A binder to this site on a DUF4287 domain-containing protein from Bacteroidota had to cover a few nonpolar and aromatic side chains while accommodating the lysines, carboxylates and amides around them. On such a mixed, largely helical surface, closer packing risks burying polar groups without partners or bringing like charges together.

Target sequence: MSFQAYLDNIEKNTGKSPADFVKLAEEKGFAEKGKIKPTVKATEITNWLKETFALGHGHAMAMYAYIKGKRE

Starting binder, a 123-residue nanobody: QVQLVESGGGLVQAGGSLRLSCAASESIGNFDVVGWFRQAPGPEREFVATIEVKRNEIYYRNSVKGRFTISRDNAKNTVYLQMNNMKPEDTAVYYCAAHRSRSGKAGDYKSYWGQGTQVTVSS

The predicted pose of the binder on its target:
Amino acid sequence: MSFQAYLDNIEKNTGKSPADFVKLAEEKGFAEKGKIKPTVKATEITNWLKETFALGHGHAMAMYAYIKGKRE
Amino acid sequence: QVQLVESGGGLVQAGGSLRLSCAASESIGNFDVVGWFRQAPGPEREFVATIEVKRNEIYYRNSVKGRFTISRDNAKNTVYLQMNNMKPEDTAVYYCAAHRSRSGKAGDYKSYWGQGTQVTVSS
């Protein structure tokens, strides 16, 4: 499954765009001004996604990469 | 040992309603995420509705928005799922779950699941 396909699937199932997840990450305290805080580990974000939305590992990693700045 | 006990499942006609309850053996405030998940034949388990406990943020699977409402009663250690306007595609085993990240352990979390309650929506 491609990067964009993961993101599209997450949006279909949750009703939240990748940009919405970036906003949630900032509200959650994982990121500030578009950058993940230095003290926040990838697993904190991927665990949050898995626990809250039941994302599979590939989906959680794709969304983490998007939050970190990946766009393609 | 945390225990979660679901109740309220059963058979309902399309368009009908059911209310699920999940009684927890300890305070809901002890968890990071609580909510409802479901497993239909074939596909993987999917989230239905969850609450981020500390922020009190509620999330719904897109296909149930406007039809299902998650709520909780902290005094009773209970989480509810009110399911209205039910459709055959809502047929699944519904599980209550509670998740807590282990302090100081990257990639580790503790998840607790009920045994599941069958919900069947006839057309």
């Amino acid at each position: 499954m491609s990067f964009q396909a993961y993101l599209d699937n997450i949006e279909k199932n949750t009703g939240k765009s990748p940009a919405d997840f970036v906003k949630l990450a900032e509200e959650k305290g994982f990121a500030e001004k578009g950058k993940i805080k230095p003290t926040v580990k990838a697993t904190e974000i991927t665990n949050w996604l898995k626990e809250t939305f039941a994302l599979g590992h590939g989906h959680a990693m794709a969304m983490y990469a998007y939050i970190k700045g990946k766009r393609e | 040992q945390v225990q979660l006990v679901e109740s309220g499942g059963g058979l309902v006609q399309a368009g009908g309603s059911l209310r699920l309850s999940c009684a927890a053996s300890e305070s809901i405030g002890n968890f990071d995420v609580v909510g409802w998940f479901r497993q239909a034949p074939g596909p993987e388990r999917e989230f239905v509705a969850t609450i981020e406990v500390k922020r009190n943020e509620i999330y719904y699977r897109n296909s149930v928005k406007g039809r299902f409402t998650i709520s909780r009663d902290n005094a009773k250690n209970t989480v509810y799922l009110q399911m209205n306007n039910m459709k055959p595609e809502d047929t699944a085993v519904y599980y209550c779950a509670a998740h807590r990240s282990r302090s100081g352990k990257a990639g580790d979390y503790k998840s607790y699941w009920g045994q599941g309650t069958q919900v069947t929506v006839s057309s």

All structures and effects on binding were computed, and none was measured. Numbering ran sequentially along each chain, without an antibody scheme. Target residues are identified as such, and all others belong to the binder.

In the starting model, the framework lay against target Lys12 to Gly15, Phe53 and Ala54. CDR2 reached target Leu24, Lys28, Trp48 and Thr52, while CDR1 and CDR3 converged on target Glu51. A script made each mutant from the working design, the best sequence up to that point.

## Mutant 1

With isoleucine in place of Val33, tryptophan in place of Ala106 and proline in place of Gly107, the binder was expected to bind less tightly. Ile33 extended to target Thr52, and Trp106 settled against target Thr43 and Asn47. However, the backbone hydrogen bond from position 107 to target Thr43 disappeared, and the pose shifted. The added packing apparently did not repay the disturbance, and the starting design was retained.

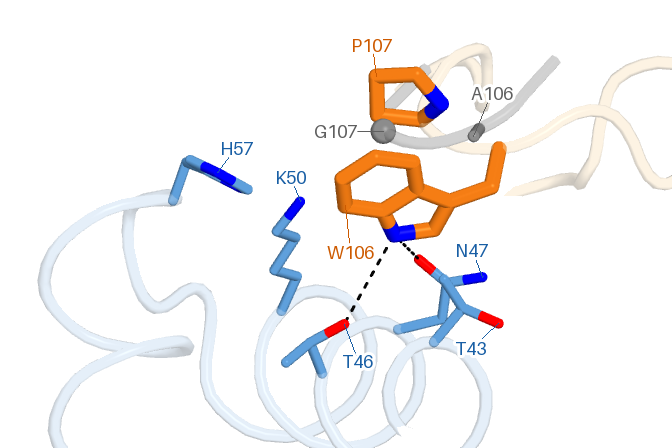
Tryptophan in place of Ala106 and proline in place of Gly107, with the old binder overlaid on the new pose, old side chains gray, new ones orange, and target Thr43, Asn47, Lys50 and their neighbours blue. Throughout, dashed lines are the polar contacts of just the one model drawn; the description keeps to bonds found in a majority of the models.

## Mutant 2

With isoleucine in place of Glu57 and arginine in place of Tyr109, predicted affinity moved upward. Position 57 made no lasting contact in either form. In CDR3, Arg109 kept the tyrosine's contact with target Glu51 but exchanged target Asn47 for Lys50, despite the like charge. The pose shifted, bringing framework Phe37 against target Phe53 and giving Glu44 and the Phe47 backbone hydrogen bonds to target Asn13. This reseating may have mattered more than the arginine's own contacts. Both substitutions were carried forward.

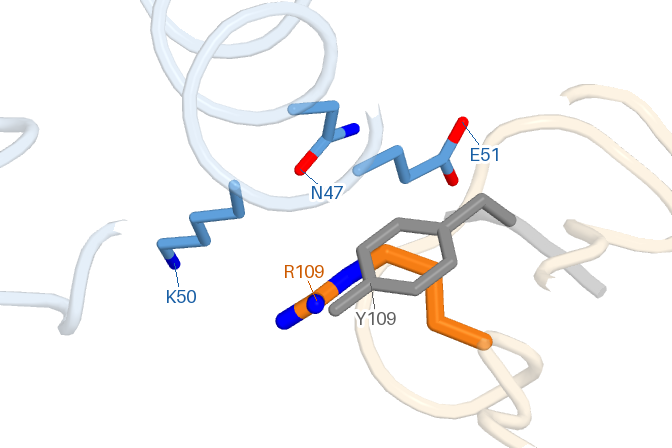
Arginine in place of Tyr109, with target Asn47, Lys50 and Glu51.

## Mutant 3

The binder received asparagine in place of Asp32, and its modelled grip was thereby tightened. This CDR1 aspartate had sat close to the carboxylate of target Glu51, which the asparagine only grazed. An amide preserves aspartate's size without its charge, so relief of repulsion was the likely explanation. Asn32 entered the working design.

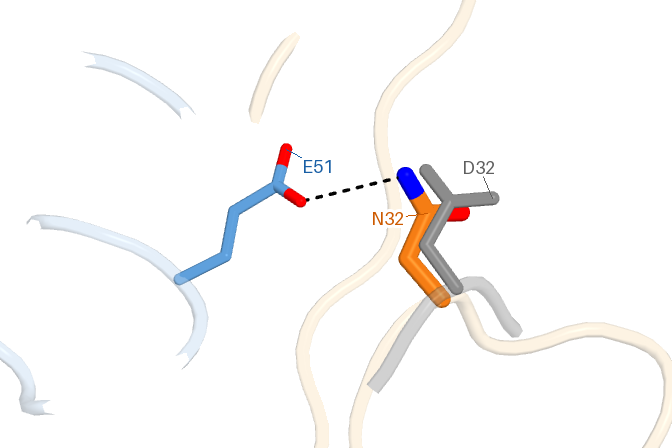
Asparagine in place of Asp32, with target Glu51.

## Mutant 4

In terms of predicted binding, isoleucine in place of Val33, phenylalanine in place of Tyr59 and asparagine in place of Ser101 were together a large step backward. In CDR2, Phe59 still rested on target Leu24, Thr52 and Phe53, but lost the tyrosine's packing and hydrogen bond with target Trp48. Ile33 only skimmed target Glu51, and Asn101 lost touch with it. The missing hydroxyl was a plausible cause, although it was not tested alone. Nothing was kept.

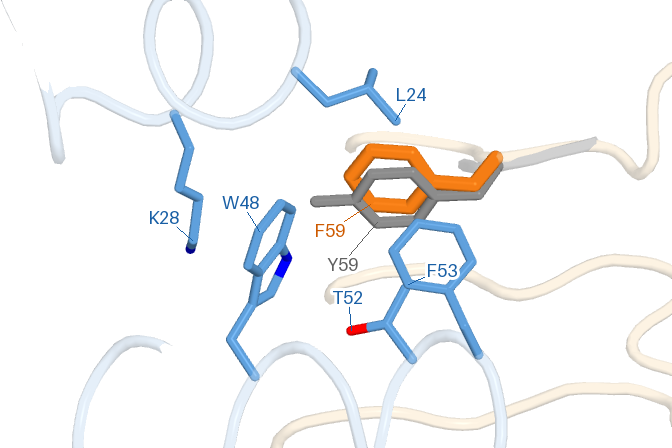
Phenylalanine in place of Tyr59, with target Leu24, Trp48, Thr52 and Phe53.

## Mutant 5

The mutant with phenylalanine in place of Thr50 and glutamate in place of Tyr59 was expected to bind far more weakly than the working design. Phe50 lay against target Thr52 and Phe53 but could not reproduce the threonine's hydrogen bond to the target backbone. Glu59 formed a salt bridge with target Lys16, yet approached target Glu27 and abandoned target Trp48, Thr52 and Phe53. The new ion pair seemed poor compensation, and both substitutions were discarded.

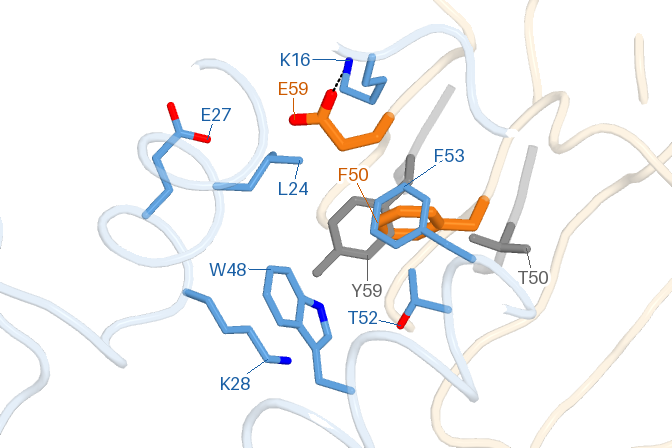
Glutamate in place of Tyr59 and phenylalanine in place of Thr50, with target Lys16, Glu27, Thr52 and Phe53.

## Mutant 6

As for methionine in place of Arg55 and proline in place of Arg109, computed binding stayed about where it was. The arginines had been near target Lys28 and Lys50, respectively. Relief from those like charges may have been offset by lost packing at position 109 and a new approach of Lys65 to target Lys16. The working design was unchanged.

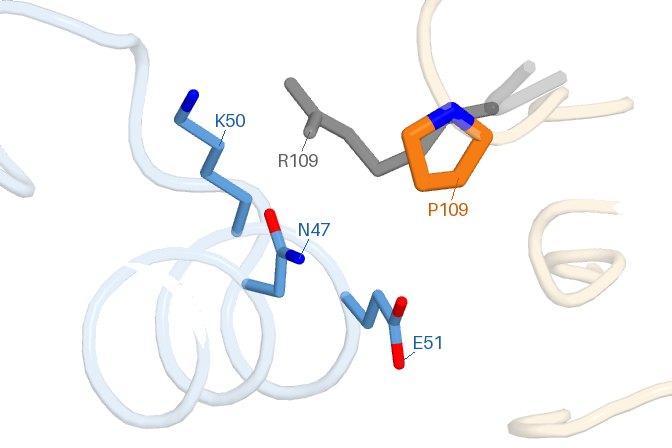
Proline in place of Arg109, with target Asn47, Lys50 and Glu51.

## Mutant 7

With isoleucine in place of Glu52, the binder was expected to bind less tightly. The CDR2 glutamate had formed a salt bridge with target Lys28, whereas isoleucine merely brushed target Lys28, Trp48 and Thr52. Because this substitution came alone, it suggested that charge pairing was worth more here than a loosely fitted hydrocarbon. Glu52 was retained.

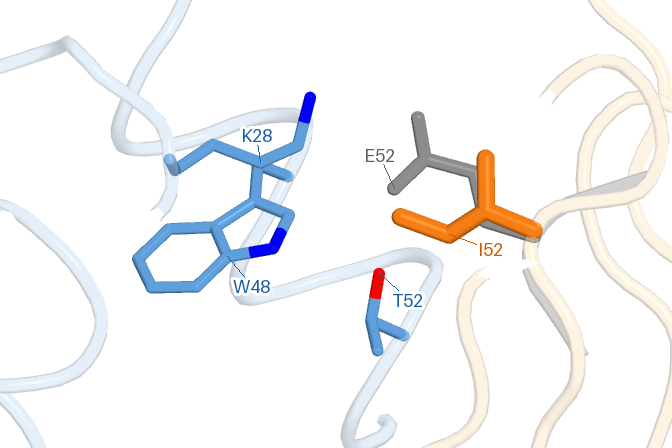
Isoleucine in place of Glu52, with target Lys28, Trp48 and Thr52.

## Mutant 8

With serine in place of Asn30, serine in place of His99 and valine in place of Arg109, predicted affinity rose. Position 30 remained off the interface. In CDR3, Ser99 kept the histidine's contact with target Glu51 and added a hydrogen bond to its backbone, while Val109 fitted against target Asn47, Lys50 and Glu51 without a competing charge. Asn32 now packed against that glutamate, and Ser101 hydrogen-bonded to it. Smaller side chains may have let the loops close around it, though their separate contributions were unresolved. All three substitutions were carried forward.

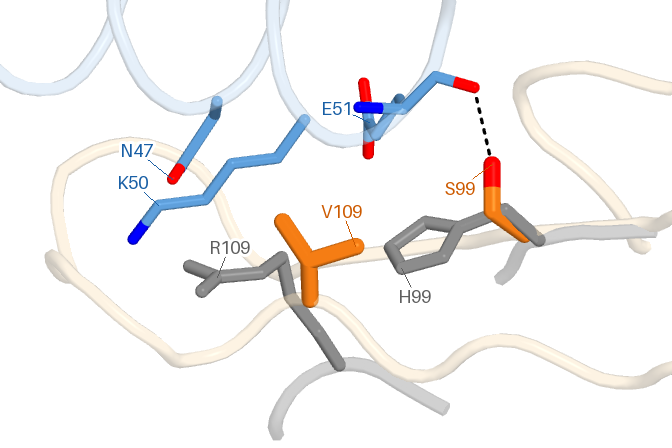
Valine in place of Arg109 and serine in place of His99, with target Asn47, Lys50 and Glu51.

## Mutant 9

The binder received leucine in place of Ser99, and its modelled grip remained much as it was. Leucine gave up the hydrogen bond to the backbone of target Glu51, but stayed against that residue and reached target Ala54. Nonpolar contact may thus have replaced the polar bond at little cost. Serine was retained.

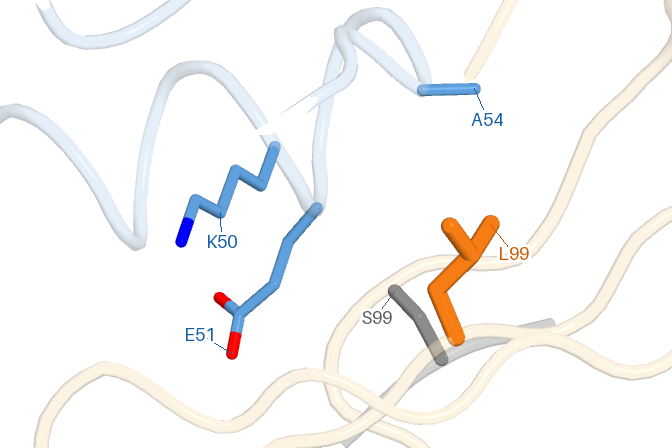
Leucine in place of Ser99, with target Lys50, Glu51 and Ala54.

## Mutant 10

For predicted binding, arginine in place of Tyr59 and glycine in place of Val109 were a large setback. No reliable pose emerged, so new contacts could not be assigned. Arginine might have been ill suited to the tyrosine's seat on target Leu24 and Phe53, and glycine removed the side chain that had met target Asn47, Lys50 and Glu51. Neither was kept.

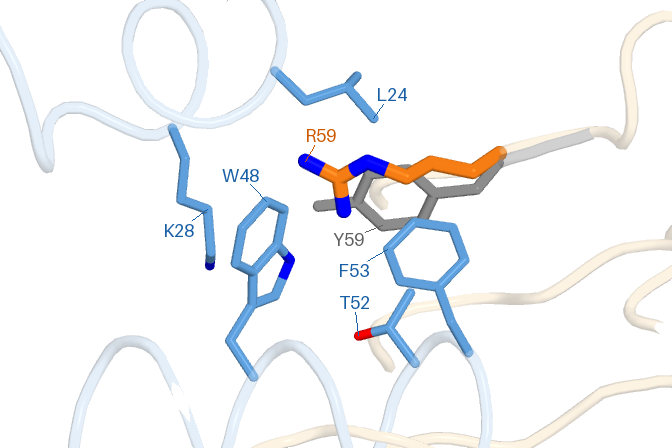
Arginine in place of Tyr59, overlaid on the earlier pose, with target Leu24, Trp48 and Phe53.

## Mutant 11

The mutant with leucine in place of Ile58, methionine in place of Ser99 and arginine in place of Lys105 was expected to bind about as tightly as the working design. Position 58 had no stable contact before or after. Met99 lay against target Glu51 without the serine's hydrogen bond, and position 105 lost its backbone bond to target Asn47. Neither bond appeared essential, but the mutant was not adopted.

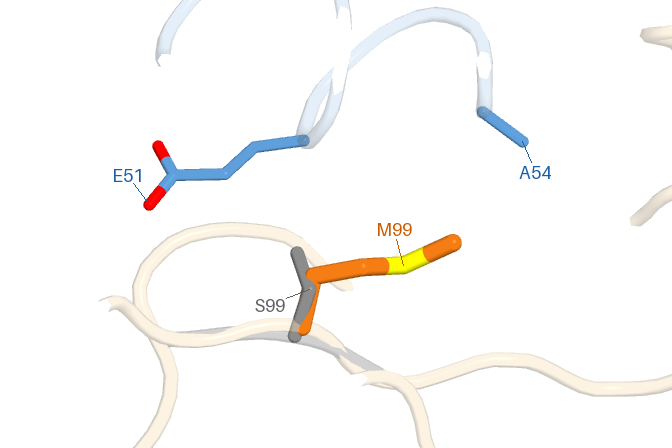
Methionine in place of Ser99, with target Glu51 and Ala54.

## Mutant 12

In the case of threonine in place of Val33, computed binding held roughly level. Threonine preserved this CDR1 position's contact with target Glu51 but not with target Thr52. Its similar branched shape probably made the exchange tolerable. Valine remained in the working design.

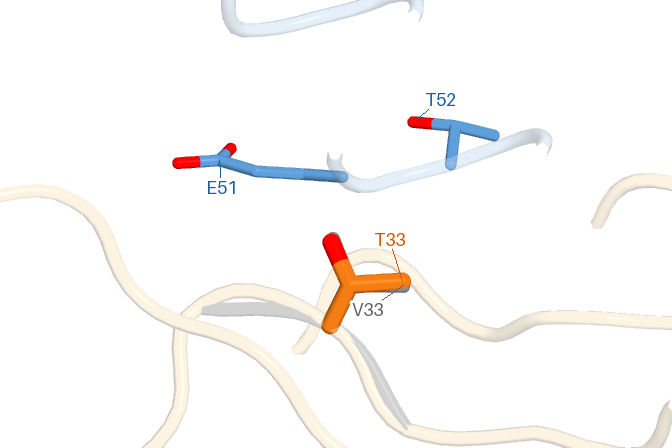
Threonine in place of Val33, with target Glu51 and Thr52.

## Mutant 13

With leucine in place of Val33, tryptophan in place of Glu52 and isoleucine in place of Tyr59, the binder was expected to bind much less tightly. Leu33 maintained the valine's contacts, but Trp52 forfeited the salt bridge to target Lys28, and Ile59 reached only target Phe53. Thr50 and Ser99 also lost their hydrogen bonds to the target backbone. The damage seemed to centre on CDR2, and the mutant was discarded.

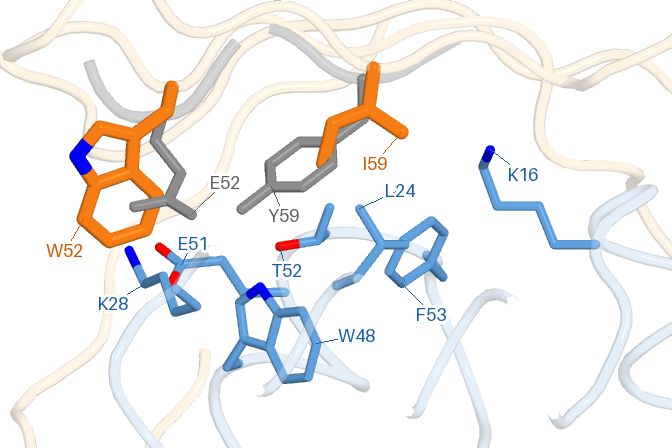
Isoleucine in place of Tyr59 and tryptophan in place of Glu52, with target Leu24, Lys28, Trp48 and Phe53.

## Mutant 14

With aspartate in place of Glu52 and arginine in place of Ser99, predicted affinity moved downward. Asp52 preserved the salt bridge to target Lys28. Arg99 touched target Glu51 and Ala54 without the serine's hydrogen bond, while framework Trp113 lost contact with that alanine. Either crowding by arginine or the shorter reach of aspartate could have contributed, and neither was carried forward.

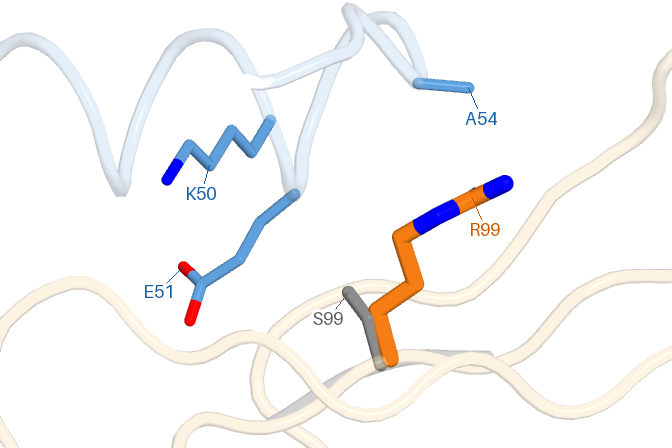
Arginine in place of Ser99, with target Lys50, Glu51 and Ala54.

## Mutant 15

The binder received serine in place of Tyr59, isoleucine in place of Gly104 and serine in place of Val109. Its modelled grip was thereby greatly loosened. Of the tyrosine's partners, Ser59 retained only target Phe53. Ile104 gained a backbone hydrogen bond with target Lys50 and lay against target Glu51 and Ala54, but Ser109 disengaged and Ser99 lost its hold on that glutamate. The new CDR3 contacts apparently could not cover these losses, and the working design stood.

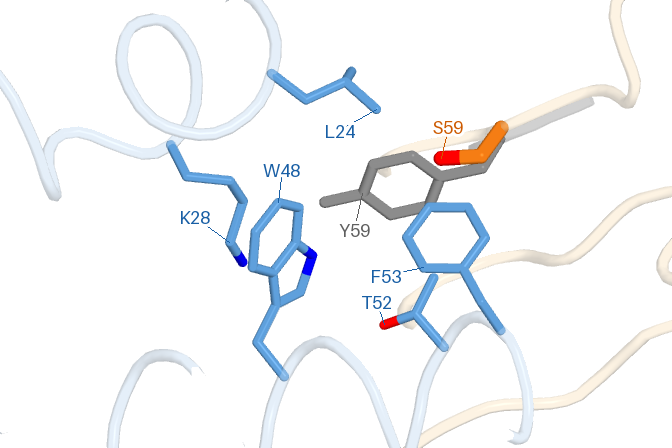
Serine in place of Tyr59, with target Leu24, Trp48, Thr52 and Phe53.

## Mutant 16

In terms of predicted binding, glutamate in place of Asn32, lysine in place of Arg55 and arginine in place of Tyr59 were a long step backward. The binder could not be placed with confidence, leaving no contacts to explain the result. Glu32 restored a negative charge where asparagine had hydrogen-bonded to target Glu51, and Arg59 again removed the phenol ring, so either may have been costly. All three were dropped.

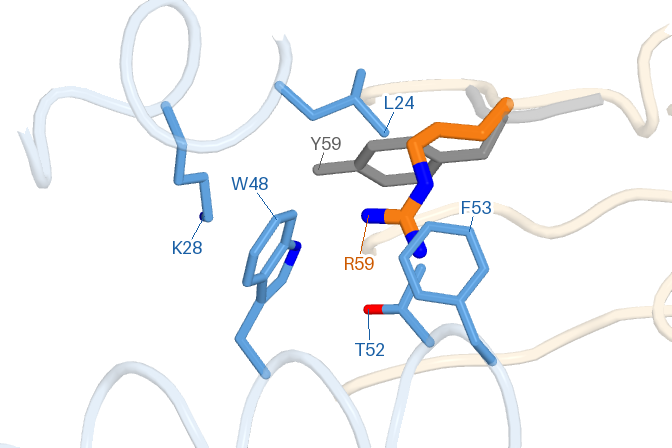
Arginine in place of Tyr59, superposed on the earlier pose, with target Leu24, Lys28, Trp48 and Phe53.

## Mutant 17

The mutant with serine in place of Arg55 and arginine in place of Lys105 was expected to bind about as well as the working design. Neither new residue held a lasting contact. The like charge near target Lys28 and the backbone bond to target Asn47 both vanished, suggesting effects that were small or cancelled. Neither substitution was adopted.

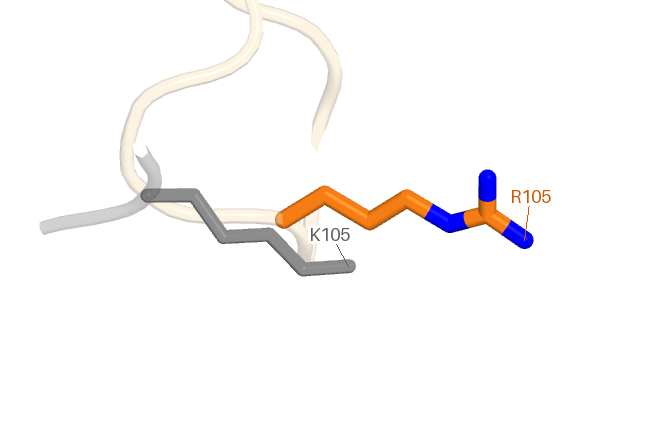
Arginine in place of Lys105, with the old binder overlaid on the new pose and no target residue near enough to draw.

## Mutant 18

As for leucine in place of Gly29, serine in place of Arg55 and threonine in place of Ser101, computed binding was essentially unchanged. Leu29 and Ser55 made no persistent contact. Thr101 kept the backbone hydrogen bond to target Glu51 but lost the side-chain one, which seemed dispensable in this combination. The working design was retained.

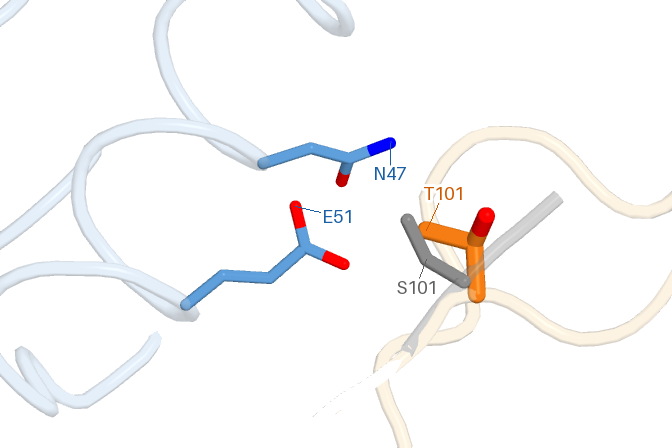
Threonine in place of Ser101, with target Asn47 and Glu51.

## The resulting design

Mutant 8 was the best overall and was predicted to bind far better than the starting nanobody, through a confidently modelled interface. Its accumulated substitutions were Ser30, Asn32, Ile57, Ser99 and Val109.

Final sequence: QVQLVESGGGLVQAGGSLRLSCAASESIGSFNVVGWFRQAPGPEREFVATIEVKRNIIYYRNSVKGRFTISRDNAKNTVYLQMNNMKPEDTAVYYCAASRSRSGKAGDVKSYWGQGTQVTVSS

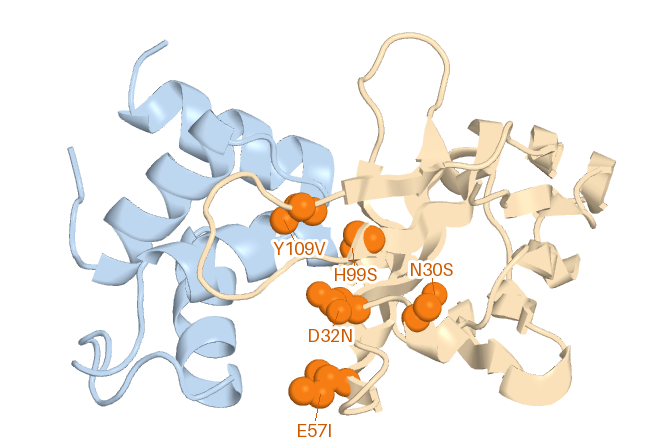
The whole final complex, with the target pale blue, the binder pale orange and side chains that differ from the start as orange spheres.

The predictions favoured tyrosine at position 59, with its ring on target Leu24, Thr52 and Phe53 and its hydroxyl bonded to target Trp48. Every mutant lacking it fared far worse, although each carried other substitutions. Nearby, they favoured a carboxylate at position 52 opposite target Lys28. Thr50 bonded to the backbone of target Thr52, and framework Phe37, Phe47 and Trp113 covered target Phe53 and Ala54, while Glu44 and Tyr60 to Asn62 engaged the target stretch from Lys12 to Asp20. These supporting contacts were not tested individually.

Around target Glu51, the predictions favoured neutral residues: an amide at position 32, a small branched side chain at 33, and serine at 99 together with valine at 109. Position 99 also accepted leucine or methionine, and positions 55 and 105 appeared permissive. The changes to avoid, on this computed evidence, were placing an acid beside target Glu51, leaving target Lys28 without its salt bridge, and giving up Tyr59, even when new contacts formed elsewhere.